Designing a minibinder against Bacteroides Cas2

The target was the CRISPR-associated endonuclease Cas2 from Bacteroides.

Target sequence: MYILITYDVDTTSKEGVRRLRCVAKACMDYGQRVQNSVFECKVTEAQYCLLKERIKSLIDMSLDSIRFYVLSKNENNRVEVVGVETAYKINDALII

Starting binder sequence: MLILEIEPIREDASGWYEVEVVLKGEDSEIEIFEITRDRREAELAQERNVRELEKIGRDSGYEVEIRRIQ

This is the structural model for those sequences.
Amino acid sequence: MYILITYDVDTTSKEGVRRLRCVAKACMDYGQRVQNSVFECKVTEAQYCLLKERIKSLIDMSLDSIRFYVLSKNENNRVEVVGVETAYKINDALII
Amino acid sequence: MLILEIEPIREDASGWYEVEVVLKGEDSEIEIFEITRDRREAELAQERNVRELEKIGRDSGYEVEIRRIQ
């Protein structure tokens, strides 16, 4: 399964920068960093559940939030391209 | 036509609030799953995420029907 992760964290503090670094490290076990606080991962459903729990332990309940965009479609090499294109459309919609 | 499903806001055992909305097409889905610290933030996130998926569906040329899951 393909997921795009967007992490909403305040990096004006040292603690926020550290949390972002920790979350990035967790995500890069399964994928890559595509922007400072945006990660794309390819995972099984079990790995997705484990990654969610790991991230919950790293983020600050009082300051942070995190979103997972889960893309479900049959794989024919185009699924990964569609996932990235869908993520860009999501970002464009938010910029409007 | 796409179906946008809104799951009821859930609280996990650790006190996180979970927001889940799903845009369903013919044989594909886009889900936004978000966790946040309290119910007020979860309600705001749900509304924002619904609008985001609704806009994606309509910008792609589809009508979007919103359904709340009980």

All structures and binding outcomes here were predicted by computation, not measured.

The first design gave the binder aspartate in place of Glu29, whose backbone hydrogen-bonded to target Ser72, and phenylalanine in place of Arg37, which lay against target Met61. The change seemed to hurt predicted binding. Asp29 kept the backbone bond and Phe37 also reached target Ser62, but binder Ile35 lost target Ile59, which may have outweighed the gain.

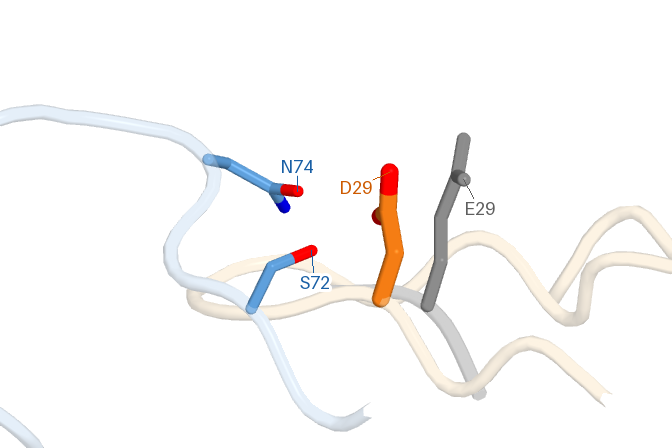
Aspartate in place of Glu29 near target Ser72 and Asn74, with the old side chain gray, the new one orange and target residues blue. Throughout, dashed lines are the polar contacts of just the one model drawn; only those that persist from model to model count as bonds in the text.

The next design had arginine in place of Trp16, serine in place of Ile35, lysine in place of Arg37 and isoleucine in place of Glu52. On the target, Trp16 had touched Ile59 and Met61; Ile35, Lys56, Ile59 and Ile66; Arg37, Met61; and Glu52, Arg67, Tyr69 and Leu94. These mutations greatly weakened predicted binding. No reliable complex emerged, perhaps because hydrophobic packing and the salt bridge to Arg67 went together.

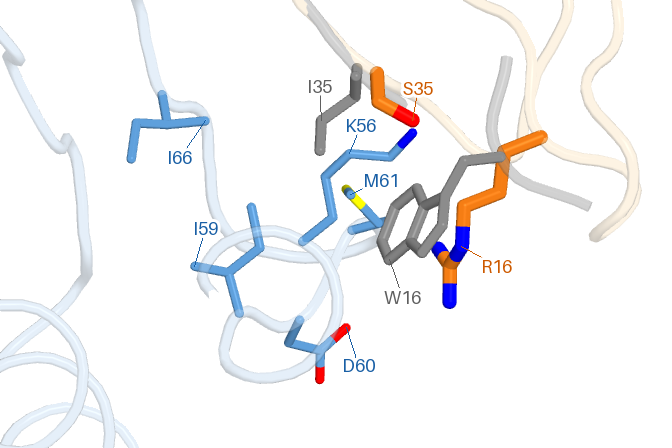
Serine in place of Ile35 and arginine in place of Trp16, near target Lys56, Ile59, Met61 and Ile66.

Leucine in place of Ile30, which touched target Thr86, came with isoleucine in place of Phe33, which rested on target Lys52 and Phe68. This was a predicted improvement and became the parent sequence, the basis for further mutation. Leu30 only grazed the target, while Ile33 met target Tyr48 and kept Phe68. Binder Ile35 traded target Ile59 for Lys52, and binder Asn49 hydrogen-bonded to target Arg67. A smaller residue 33 may have let the strand settle closer.

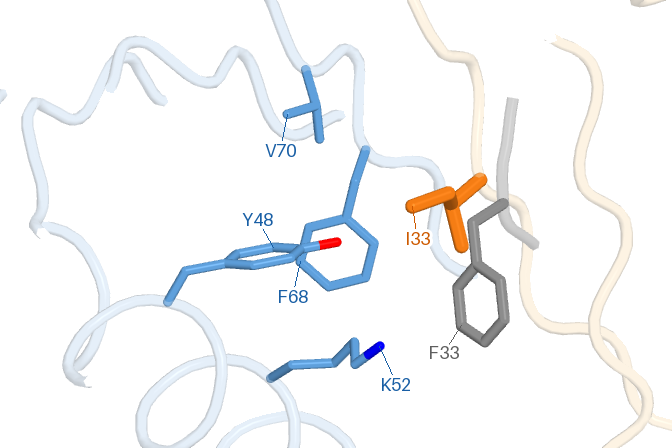
Isoleucine in place of Phe33, near target Tyr48, Lys52 and Phe68.

Another design had phenylalanine in place of both Trp16 and Ile32, tyrosine in place of Leu30 and methionine in place of Asn49. Trp16 had covered target residues 59 to 61, Ile32 and more faintly Leu30 had touched target Tyr69, and Asn49 had bonded to target Arg67. Engineered into the parent sequence, the mutations sharply loosened predicted binding. The binder found no dependable placement; added rings at 30 and 32 may have crowded the interface.

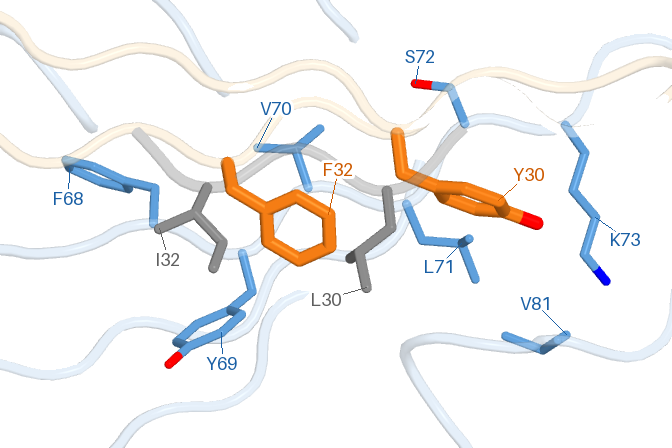
Tyrosine in place of Leu30 and phenylalanine in place of Ile32, overlaid on the parent's pose near target Tyr69 and Leu71.

Valine then went in place of both Glu31, whose backbone paired with target Val70, and Gly57, which had no steady contact. The change seemed to hurt predicted binding badly. The Val70 bond survived, but the binder shifted, losing backbone bonds to target Ile66 and Asn74. A side chain added at helix position 57 could have disturbed the binder's own packing.

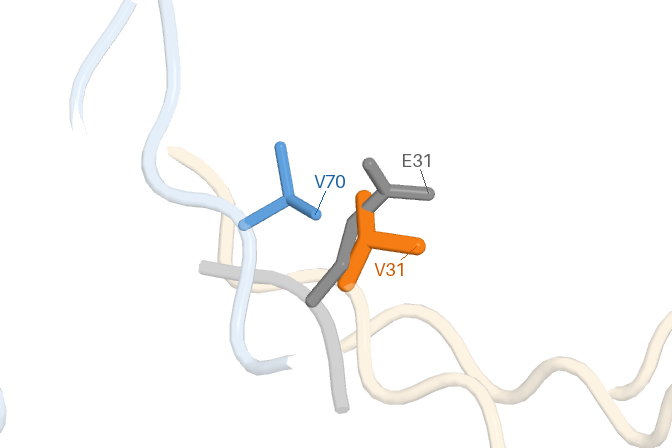
Valine in place of Glu31, beside target Val70.

Glutamine in place of Asp12, which formed a salt bridge with target Lys56, accompanied isoleucine in place of Glu31, the backbone partner of target Val70. Predicted binding weakened greatly. Ile31 added packing against Val70, but neutral Gln12 only brushed Lys56, so the lost charge pair was a plausible cause.

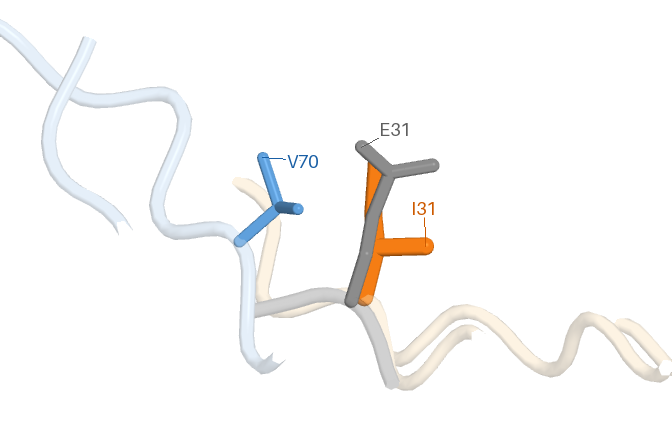
Isoleucine in place of Glu31, beside target Val70.

Next came proline in place of Ser28, which touched target Lys73, and lysine in place of Glu41, which had no lasting contact. The prediction was a regression from the parent sequence. Pro28 added target Val79 and Lys41 skimmed target Ser62, but binder Asp27 lost its backbone bond to target Asn74. Proline's rigid ring may have distorted the neighboring backbone.

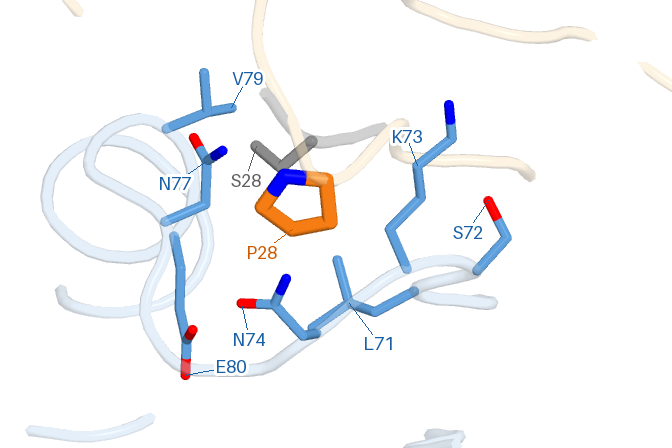
Proline in place of Ser28, near target Lys73, Asn74 and Val79.

One design combined aspartate in place of Glu18, glutamate in place of Ser28 and leucine in place of Glu34. The original residues had respectively grazed target Lys52, touched target Lys73 and formed a salt bridge with target Arg67. In the model, the mutations loosened binding considerably. Asp18 lost contact and Glu28 added target Leu71. Leu34 still lay against Arg67 but could not pair with its charge, probably a costly loss.

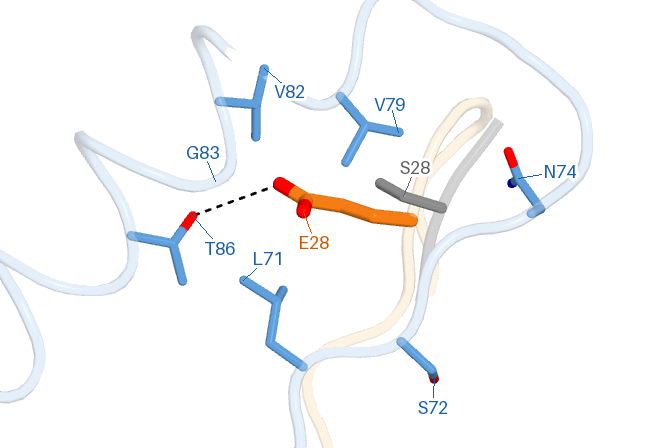
Glutamate in place of Ser28, near target Leu71, Ser72 and Asn74.

Histidine in place of Ile32, which sat on target Tyr69, joined valine in place of Ile35, which contacted target Lys52, Lys56 and Ile66. The change seemed very harmful to predicted binding. No trustworthy pose resulted. Histidine is more polar and valine smaller than isoleucine, so both may have eroded hydrophobic packing.

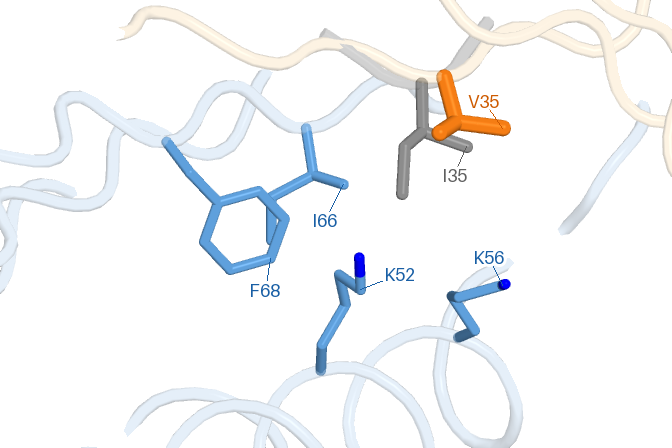
Valine in place of Ile35, overlaid on the parent's pose near target Lys52, Lys56 and Ile66.

The following design had valine in place of Glu31, glycine in place of Glu34 and lysine in place of Arg37. Their target partners had been, in order, Val70, Arg67, and Met61 with Ser62. Computed binding weakened markedly. Val31 kept its backbone bond and Lys37 kept Met61, while binder Asp12 neared the like-charged target Glu53. Gly34 lost the salt bridge, and glycine's flexibility may also have destabilized the strand.

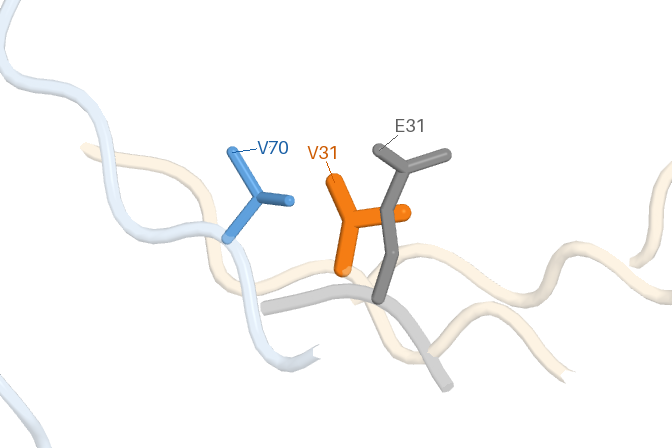
Valine in place of Glu31, next to target Val70.

Threonine in place of Trp16 and serine in place of Asp27 came with glutamine in place of Leu30 and tyrosine in place of Ile33. On the target, Trp16 had covered residues 59 to 61; Asp27 had met Asn74 and Val79; Leu30 had brushed Tyr69 and Val70; and Ile33 had touched Tyr48 and Phe68. The result was a steep predicted regression, with no credible complex. Losing tryptophan's broad surface or restoring a ring at 33 might explain it.

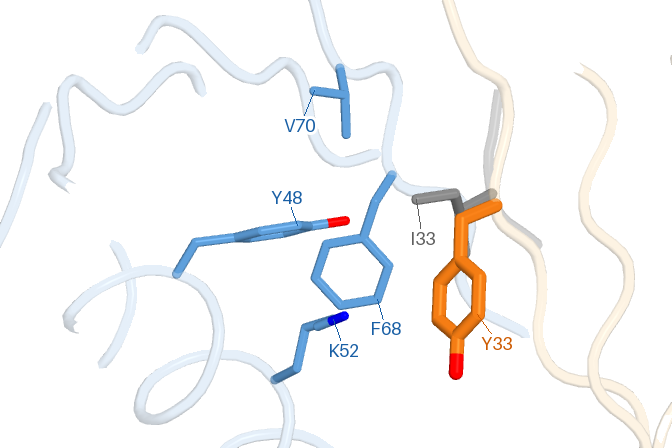
Tyrosine in place of Ile33, near target Tyr48, Lys52 and Phe68.

Phenylalanine in place of Gly15, which grazed target Met61, was paired with tyrosine in place of Arg37, which touched target Met61 and Ser62. Added to the parent sequence, they loosened predicted binding. Phe15 made no steady contact and Tyr37 kept the same partners, so the contacts offered little explanation.

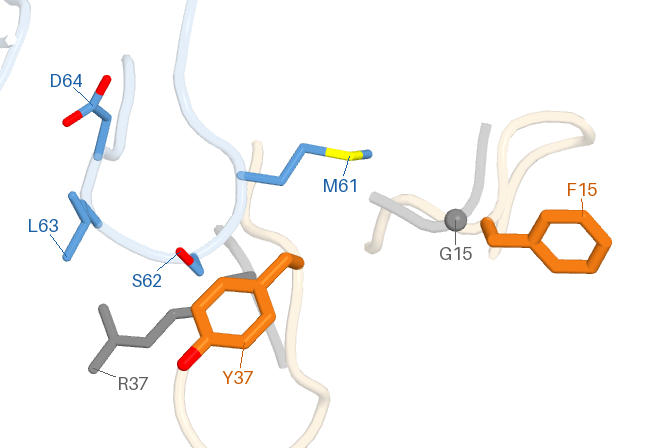
Tyrosine in place of Arg37 and phenylalanine in place of Gly15, near target Met61 and Ser62.

Another design had lysine in place of Glu31, glutamate in place of Ile33 and phenylalanine in place of Ile35. The old backbones had paired with target Val70, Phe68 and Ile66, with Ile33 also touching target Tyr48, and Ile35 target Lys52 and Lys56. The change seemed to help predicted binding, and this became the parent sequence. The backbone bonds held, Lys31 packed against Val70, Glu33 hydrogen-bonded to Tyr48 and formed a salt bridge with Lys52, and Phe35 reached Phe68. Charge pairing and fuller packing probably contributed, though no mutation was tested alone.

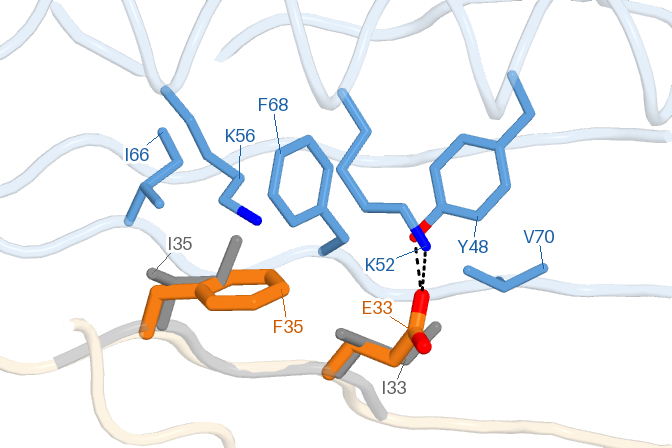
Phenylalanine in place of Ile35 and glutamate in place of Ile33, near target Tyr48, Lys52, Ile66 and Phe68.

Next were asparagine in place of Asp12 and aspartate in place of Glu34, the salt-bridge partners of target Lys56 and Arg67 respectively. Predicted binding weakened severely. Asn12 hardly reached Lys56, and although Asp34 kept its bridge, binder Phe35 lost target Ile66 and binder Trp16 lost target Ile59. The shorter acid may have pulled the strand out of position.

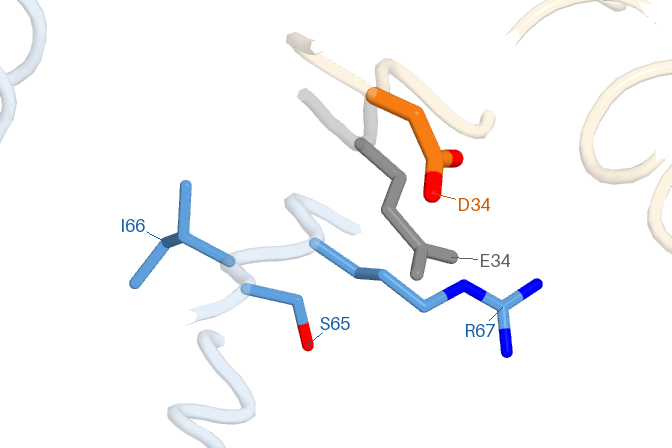
Aspartate in place of Glu34, near target Ile66 and Arg67.

Arginine in place of Trp16 and isoleucine in place of Leu30 joined phenylalanine in place of Glu33 and glycine in place of Glu34. On the target, Trp16 had touched Lys56, Ile59 and Met61, Leu30 had skimmed Val70 and Leu71, and the glutamates had paired with Lys52 and Arg67. This was a large predicted regression, leaving no reliable pose. Stripping both acids and the tryptophan likely removed too much support.

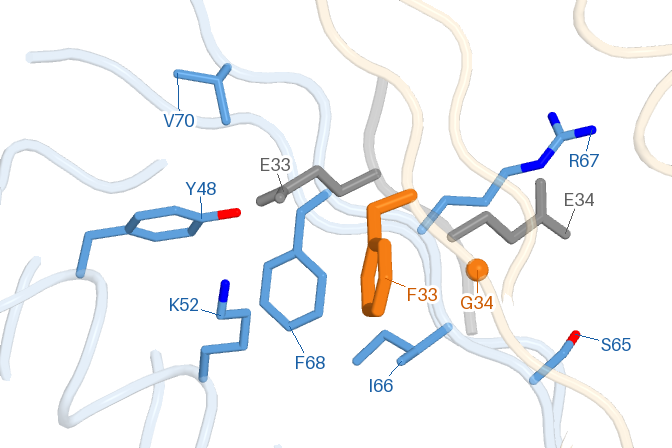
Phenylalanine in place of Glu33 and glycine in place of Glu34, near target Tyr48, Lys52 and Arg67.

A further design had glycine in place of Asp12, isoleucine in place of Asp27, glutamine in place of Glu34 and phenylalanine in place of Tyr62. Asp12 and Glu34 had paired with target Lys56 and Arg67, Asp27 had met target Asn74 and Arg78, and Tyr62 had lacked steady contacts. Built into the parent sequence, these greatly loosened predicted binding. The placement became uncertain, plausibly because the salt-bridging charges were gone.

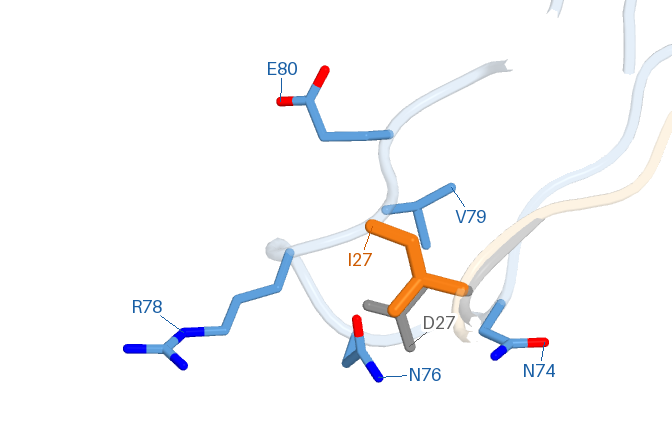
Isoleucine in place of Asp27, overlaid on the parent's pose near target Asn74 and Arg78.

Arginine in place of Ser14 and tryptophan in place of Tyr17 came with tyrosine in place of Asp27 and glycine in place of Ser28. Ser14 had grazed target Met61, Tyr17 had no stable contact, Asp27 had met target Asn74 and Arg78, and Ser28 had touched target Lys73. The change seemed to help predicted binding, making this the parent sequence. Arg14 formed a salt bridge with target Glu53, despite nearby target Lys56, while Trp17 stayed off the interface. Binder Tyr27, Leu2 and Leu23 enclosed the target's C-terminal Ile96, whose backbone bonded to binder Tyr62. Tiny Gly28 may have made room for this tail.

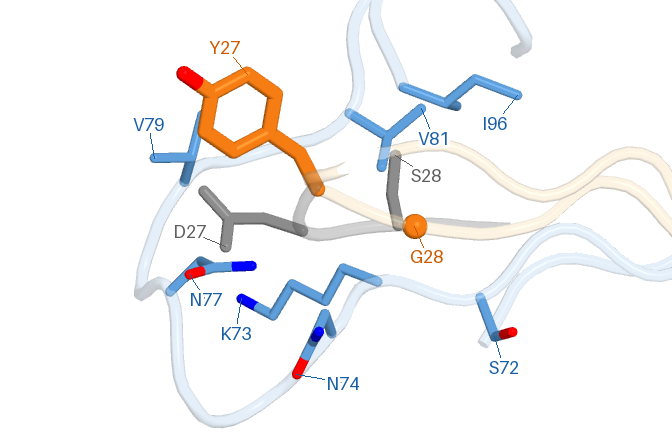
Tyrosine in place of Asp27 and glycine in place of Ser28, near target Lys73, Asn74 and Ile96.

Lysine in place of Leu23 and histidine in place of Glu34 accompanied asparagine in place of Phe35 and isoleucine in place of Ser60. On the target, Leu23 had touched Ile96; Glu34, Arg67; Phe35, Lys52, Lys56, Ile66 and Phe68; and Ser60, the Leu94 backbone. Predicted binding weakened drastically, and no convincing complex formed. Polar residues at 23 and 35 probably spoiled hydrophobic contacts, compounding the loss of Glu34's charge and Ser60's hydroxyl.

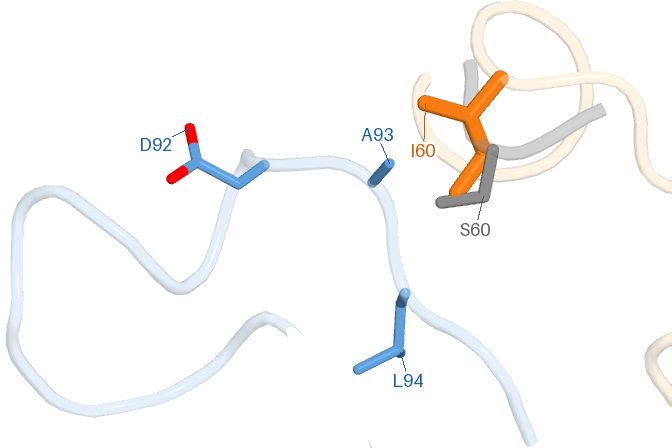
Isoleucine in place of Ser60, overlaid on the parent's pose near target Ala93 and Leu94.

The best design was therefore the one that introduced Arg14, Trp17, Tyr27 and Gly28, retaining Leu30, Lys31, Glu33 and Phe35. It was predicted to bind far better than the start, with a confidently modelled interface.

Final binder sequence: MLILEIEPIREDARGWWEVEVVLKGEYGELKIEEFTRDRREAELAQERNVRELEKIGRDSGYEVEIRRIQ

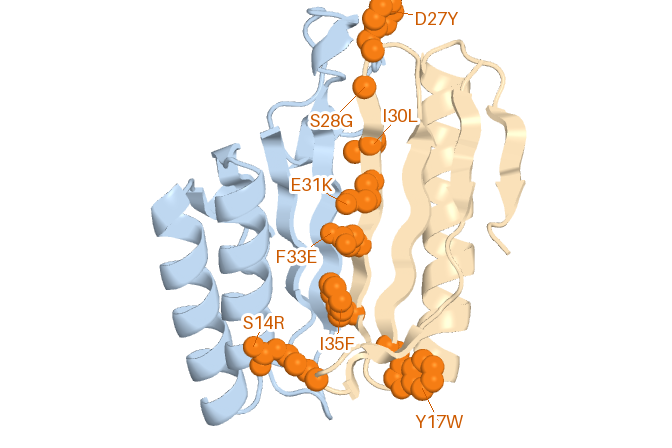
The final complex, with the target pale blue, the binder pale orange and side chains differing from the start as orange spheres.

Overall, the predictions favored a binder strand, residues 29 to 35, pairing its backbone with target Ser72, Val70, Phe68 and Ile66. They favored acids facing the target's positive charges: Asp12 for Lys56, Glu33 for Lys52, and Glu34 and Glu52 for Arg67, with binder Arg14 answering target Glu53. Hydrophobic packing came from binder Trp16 over target Ile59 and Met61, Ile32 on target Tyr69, and Phe35 against target Ile66 and Phe68. Binder Leu2, Leu23 and Tyr27 held target Ile96, while the hydroxyls of binder Ser60 and Tyr62 bonded to the tail's backbone.

The predictions disfavored designs that replaced Asp12, Trp16, Ile32 or Glu34, made position 35 smaller or polar, or put proline at 28, valine or isoleucine at 31, or an aromatic ring at 37. Because mutations always came in groups, these preferences remained inferences.